# Antibody swaps against a carboxymuconolactone decarboxylase-like protein

The target was a bacterial carboxymuconolactone decarboxylase-like domain-containing protein.

Target sequence: MPANDPYSAIYEELIGFVPPRIQHRIRVGLETDPELLEVVEKVREKAMYPDCFDTKTAQLILFAVLISHISPASEYHARGAVRAGATKEELHAVAGLAFLFRGLPAFNLAAEMINKIFDEGSQRDT

Starting antibody Fv, with heavy (H:) and light (L:) chains each numbered sequentially: VH: QVQLVQSGAEVKKPGASVKVSCKAFGYNFTTNNIHWVRQAPGQGLEWVGWIAIYGANTRYAQKFQGRVTMTRDTSISTAYMELSRLRSDDTAVYYCARFPLQRILSGLDYWGQGTMVTVSS VL: DIQMTQSPSSVSASVGDRVTIACQASQSVSDYLNWYQQRPGKAPQLLIYKASRLQSGVPSRFSGSGSGTDFTLTINSLQPEDFATYYCQQSRYLPYTFGGGTKLEIK

All structures and binding effects here were computed, and none was measured.

## Step 1

We begin with H:Tyr54 to Ile and H:Gln102 to Phe, a pair predicted to be very harmful. The tyrosine had rested against target Val82 and Arg83, while the glutamine's backbone had hydrogen-bonded to target Thr55. The variant could not be placed reliably, so we cannot tell which site suffered.

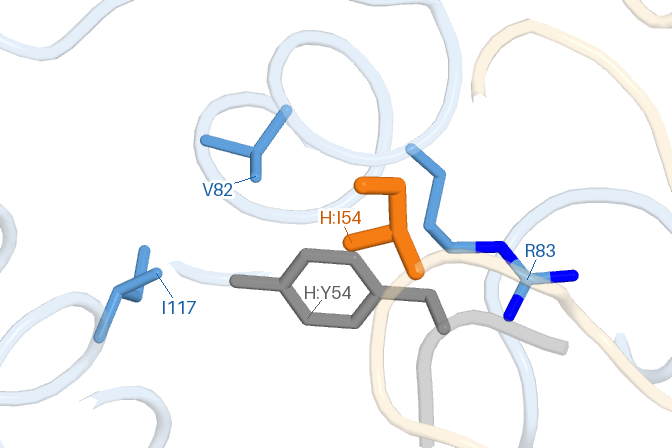
H:Tyr54 to Ile beside target Val82, Arg83 and Ile117, with the old side chain gray, the new one orange and target residues blue. Here and below, any dashes link polar atoms that lie close in one sampled model; only those that persist from model to model count as bonds in the text.

## Step 2

H:Asn33 to Arg with H:Gln102 to Lys was expected to reduce affinity sharply. H:Asn33 had hydrogen-bonded to the backbone of target Glu13, a close approach that a long arginine might not fit. With no dependable pose, the lysine near target Thr55 remained equally suspect.

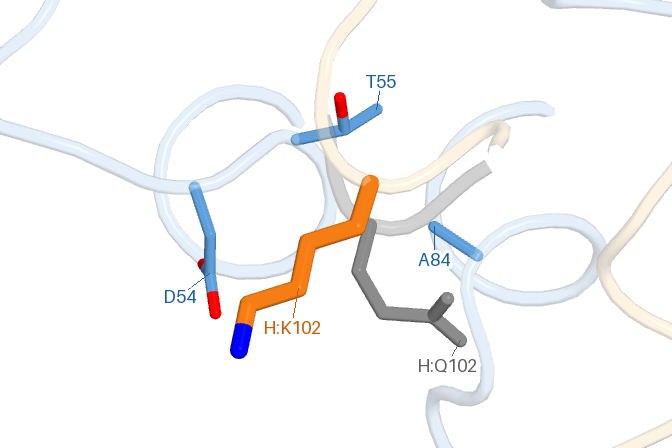
H:Gln102 to Lys near target Asp54, Thr55 and Ala84.

## Step 3

Next came H:Ile104 to Thr and L:Arg53 to Tyr, together predicted to be harmful. The isoleucine had packed against target Ile10 and Tyr49, and the arginine had formed a salt bridge with target Asp51. The new arrangement was uncertain, but giving up both hydrophobic surface and a complementary charge was a plausible cost.

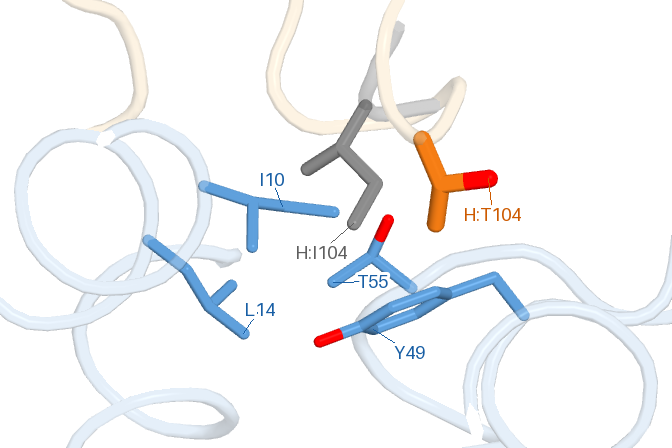
H:Ile104 to Thr, laid onto the earlier design's pose, with target Ile10, Leu14, Tyr49 and Thr55.

## Step 4

H:Tyr54 to Trp and H:Phe99 to Trp were expected to enhance affinity, and this variant became the incumbent, the design on which further swaps were made. The larger ring at H:54 kept target Val82 and Arg83 and also reached Ile117 and Gly121. H:Trp99 lay against target Glu13, as phenylalanine had. Elsewhere, H:Arg72 and H:Gln102 gained hydrogen bonds to the target backbone at Asp125 and Ala84, respectively. Broader packing may have helped, though neither swap was tested alone.

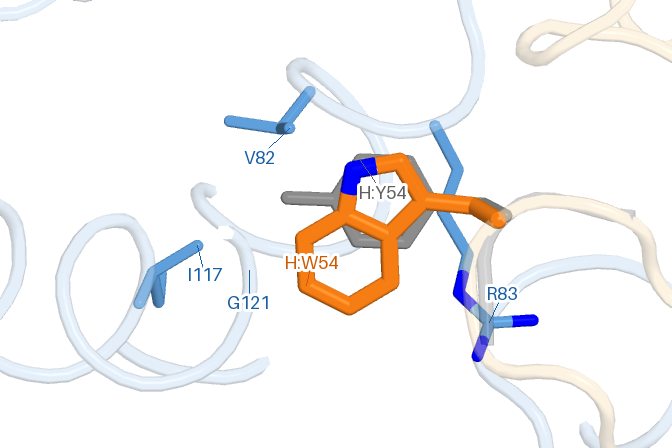
H:Tyr54 to Trp with target Val82, Arg83, Ile117 and Gly121.

## Step 5

Combining H:Gly55 to Pro with L:Tyr96 to Gly was predicted to be harmful. Where H:Gly55 had only grazed target Arg83 and Arg124, proline met Phe17, but neighbouring H:Trp54 lost target Val82, and H:Thr31 lost Ala84 and Gly85. Removing the light-chain tyrosine erased its hydrogen bond to target Glu13. New hydrogen bonds to target Arg83 and Gly16 apparently did not compensate.

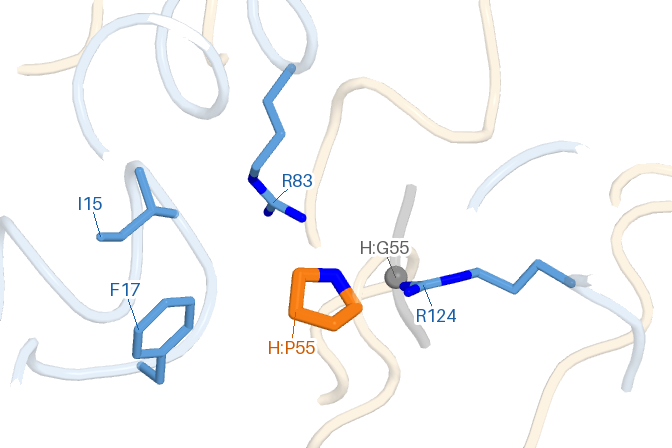
H:Gly55 to Pro among target Ile15, Phe17, Arg83 and Arg124.

## Step 6

H:Trp54 to Tyr, L:Arg92 to Gln and L:Tyr96 to Arg were together predicted to be harmless, with no clear gain, so the incumbent stayed. The smaller ring gave up target Ile117 and Gly121. Glutamine kept target Pro6 but lost the salt bridge to Glu38, while L:Arg96 replaced a hydrogen bond to target Glu13 with a salt bridge. Gains and losses may have cancelled.

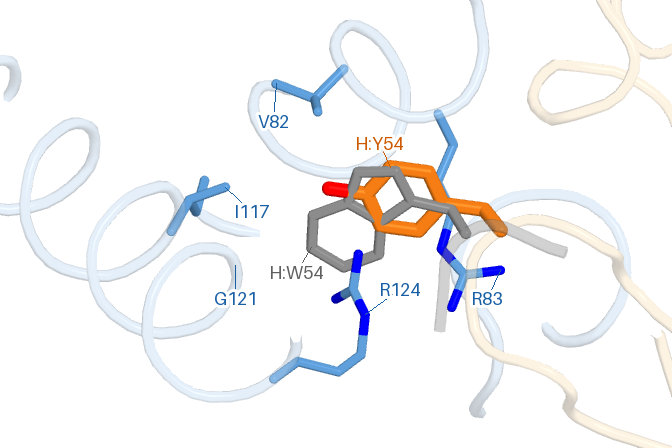
H:Trp54 to Tyr with target Val82, Arg83, Ile117, Gly121 and Arg124.

## Step 7

With H:Thr31 to Asn and H:Arg59 to Gly, affinity was expected to fall steeply. The threonine had packed along target Arg83, Ala84 and Gly85, and the arginine had paired with target Glu12. Glycine cannot make that salt bridge, which offered a likely reason, although no trustworthy pose emerged to support it.

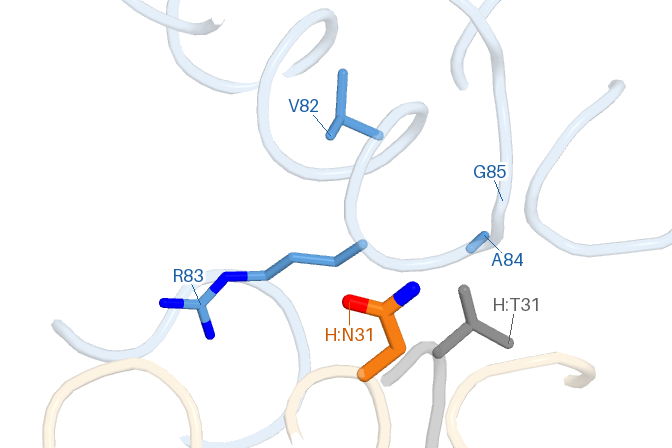
H:Thr31 to Asn beside target Val82, Arg83, Ala84 and Gly85.

## Step 8

H:Trp54 to Tyr, H:Trp99 to Leu and H:Gln102 to Arg were predicted to be very harmful. The new contacts could not be established. Tyrosine had been tolerated at H:54 in step 6, so suspicion fell on losing the aromatic ring against target Glu13, or on adding a charge to the loop that held target Thr55.

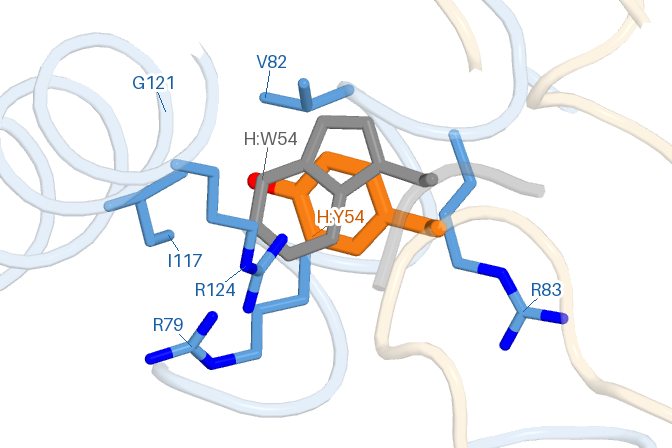
H:Trp54 to Tyr near target Arg79, Val82, Arg83 and Ile117.

## Step 9

H:Trp54 to Phe with L:Tyr93 to Phe was expected to leave affinity about level, and neither swap was kept. H:Phe54 retained target Val82, Arg83 and Gly121, lost Ile117, and hydrogen-bonded to Arg83 through its backbone. L:Phe93 still covered target Asp5 and Pro6 and added Asn4, suggesting that the tyrosine's hydroxyl was dispensable.

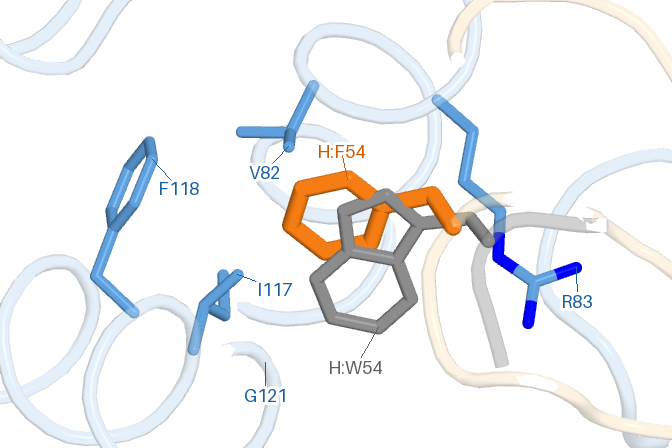
H:Trp54 to Phe with target Val82, Arg83, Ile117, Phe118 and Gly121.

## Step 10

For H:Gly55 to Arg and L:Tyr32 to Asp, the prediction was a large reduction in affinity. L:Tyr32 had packed against target Glu45 and hydrogen-bonded to it, so aspartate would put like charges together. Arginine at H:55 might similarly repel target Arg83 and Arg124. Both explanations were tentative, since the variant had no convincing placement.

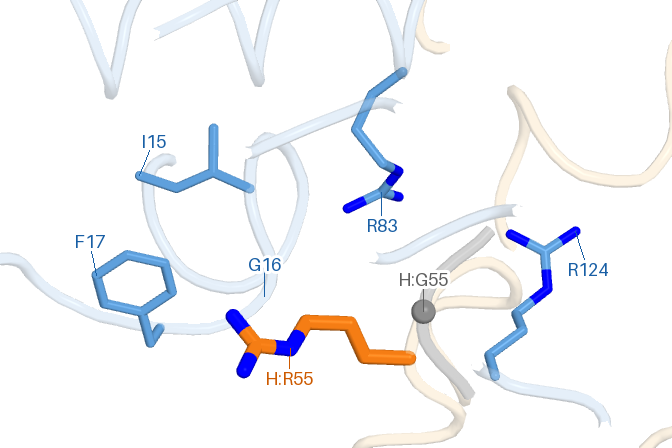
H:Gly55 to Arg among target Ile15, Gly16, Phe17, Arg83 and Arg124.

## Step 11

H:Trp54 to Tyr and H:Asn57 to Asp were predicted to be helpful, and both entered the incumbent. The asparagine had touched target Gly16 and hydrogen-bonded to Arg83. Aspartate, similar in size but negative, formed a salt bridge with that arginine. H:Tyr54 kept target Val82 and Arg83 and traded Ile117 and Gly121 for Arg124, to which its backbone hydrogen-bonded. The charge pair was an attractive explanation, but its effect was not isolated.

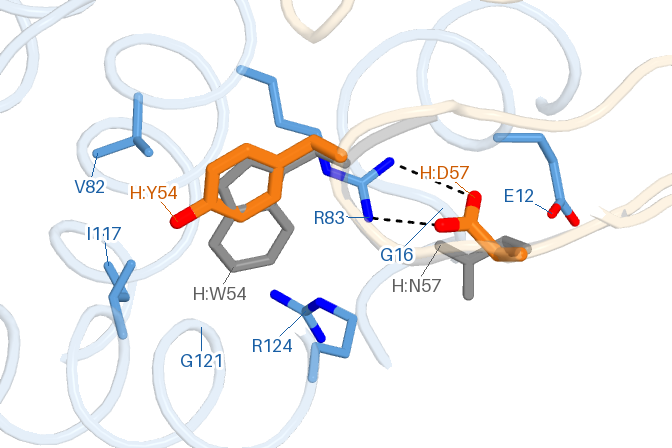
H:Trp54 to Tyr and H:Asn57 to Asp with target Gly16, Val82, Arg83 and Arg124.

## Step 12

H:Asn33 to Gln with L:Tyr32 to Gln was expected to reduce affinity greatly. The old residues had hydrogen-bonded to the backbone of target Glu13 and to Glu45, respectively, whereas the glutamines merely brushed those sites. H:His35 and H:Trp50 also lost their hold on target Glu13. Although H:Trp99 and H:Leu105 gained hydrogen bonds to it, the rearranged network seemed a poor substitute.

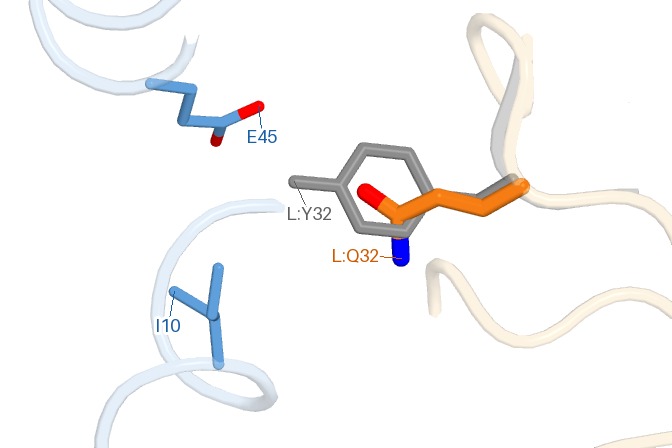
L:Tyr32 to Gln near target Ile10 and Glu45.

## Step 13

Then came H:Ile104 to Pro and L:Tyr96 to Arg, predicted to be severely harmful. Isoleucine had contacted target Ile10, Glu13, Leu14, Tyr49 and Thr55. Proline kept only Tyr49 and lost the backbone hydrogen bond to Thr55, consistent with its lack of an amide hydrogen. L:Arg96 formed a salt bridge with target Glu13, but H:Asn33 and H:His35 lost their bonds there. Because that arginine had been tolerated in step 6, albeit in different company, proline was the likelier cause.

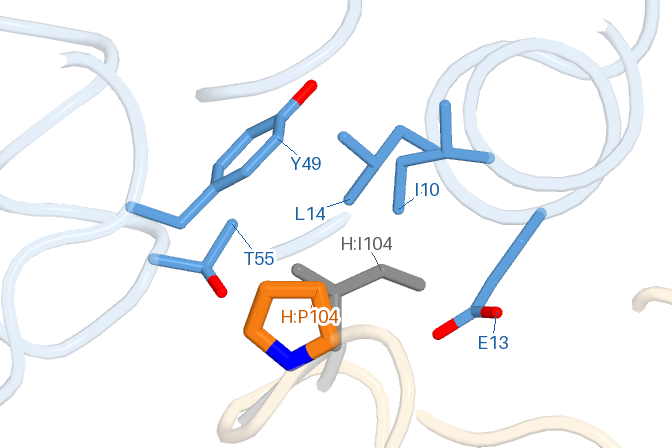
H:Ile104 to Pro with target Ile10, Glu13, Leu14, Tyr49 and Thr55.

## Step 14

H:Trp99 to Phe, H:Gln102 to Tyr and L:Tyr32 to Lys were expected to enhance affinity, and all were carried forward. Lysine replaced the hydrogen bond to target Glu45 with a salt bridge. H:Phe99 still lay against target Glu13, and H:Tyr102 preserved the backbone bonds to target Thr55. The charge pair was the clearest chemical gain, though any of the swaps could have contributed.

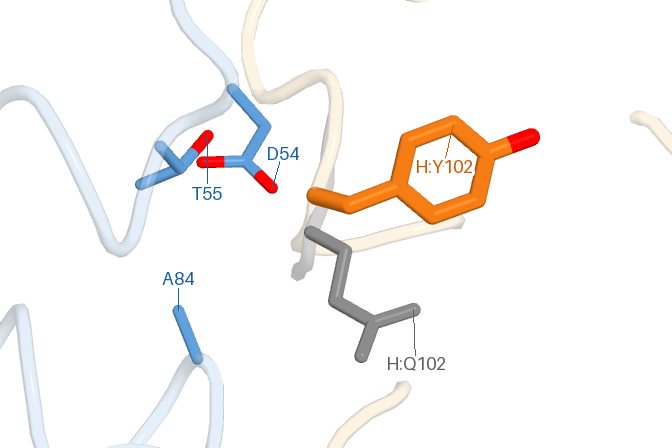
H:Gln102 to Tyr beside target Asp54, Thr55 and Ala84.

## Step 15

H:Leu105 to Phe and L:Tyr93 to Phe were predicted to be harmless but no better, leaving the incumbent in place. H:Phe105 met target Ile10, Glu45 and Tyr49 just as leucine had, while H:Ile104 lost target Leu14. L:Phe93 again added target Asn4. The extra bulk at H:105 appeared to buy little.

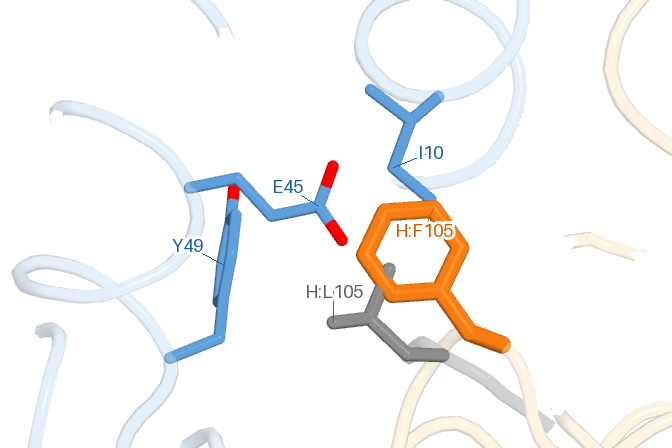
H:Leu105 to Phe with target Ile10, Glu45 and Tyr49.

## Step 16

H:Phe99 to Trp, H:Leu101 to Val and H:Tyr102 to Val were expected to reduce affinity markedly. Yet tryptophan added a hydrogen bond to target Glu13, and both valines kept their backbone bonds to target Thr55. Packing at H:101 moved from target Arg83 to Ala84, and H:Val102 touched target Asp54. These contacts did not explain the loss; perhaps adjacent beta-branched residues strained the loop.

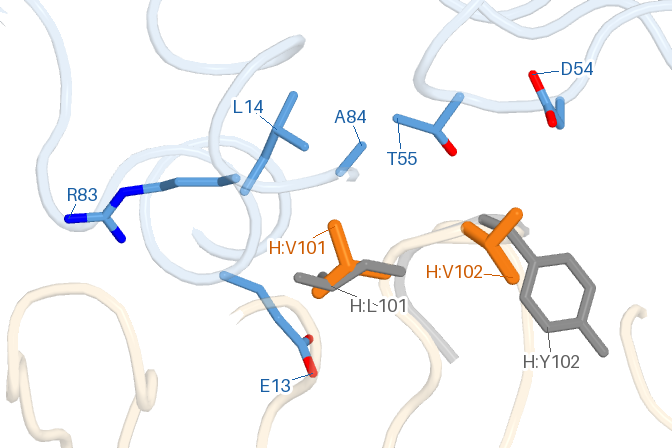
H:Leu101 to Val and H:Tyr102 to Val near target Asp54, Thr55, Arg83 and Ala84.

## The resulting design and what the target favored

The best design overall came from step 14. It had a confidently modelled interface and was predicted to be far better than the start. Its net swaps were H:Asn57 to Asp, H:Gln102 to Tyr and L:Tyr32 to Lys, since H:54 and H:99 had returned to their starting residues.

Final sequence: VH: QVQLVQSGAEVKKPGASVKVSCKAFGYNFTTNNIHWVRQAPGQGLEWVGWIAIYGADTRYAQKFQGRVTMTRDTSISTAYMELSRLRSDDTAVYYCARFPLYRILSGLDYWGQGTMVTVSS VL: DIQMTQSPSSVSASVGDRVTIACQASQSVSDKLNWYQQRPGKAPQLLIYKASRLQSGVPSRFSGSGSGTDFTLTINSLQPEDFATYYCQQSRYLPYTFGGGTKLEIK

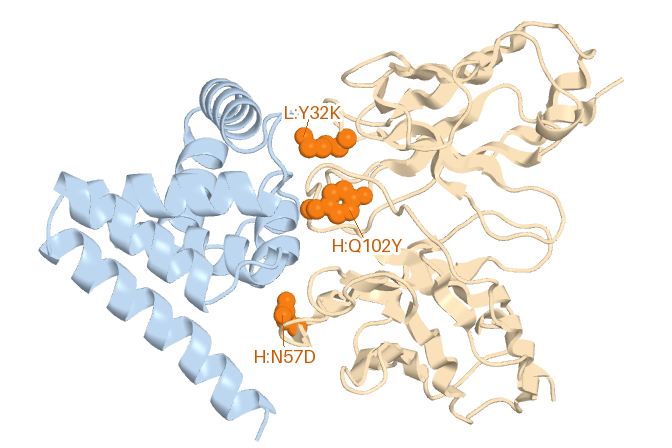
The whole final complex, with the target pale blue, the binder pale orange and side chains that differ from the start as orange spheres.

So what did this target want? The predictions favored complementary charges: aspartate at H:57 facing target Arg83, and positive side chains at L:32, H:59 and L:53 facing target Glu45, Glu12 and Asp51, respectively. L:Arg92 paired with target Glu38 but seemed more negotiable. Around target Glu13, they favored hydrogen bonds from H:Asn33 and H:His35, with aromatic rings at H:50 and H:99.

They also favored a backbone at H:101, H:102 and H:104 able to bond to target Thr55, with hydrophobic side chains at H:104 and H:105 against target Ile10 and Tyr49. Tyrosine or glutamine suited H:102, and more than one aromatic residue served at H:54 and L:93.

Because swaps always came in groups, the cautions remained inferences. The predictions disfavored variants that lengthened H:33, replaced H:Gly55, cut H:59 or L:96 down to glycine, put an acid opposite target Glu45, or placed threonine or proline at H:104.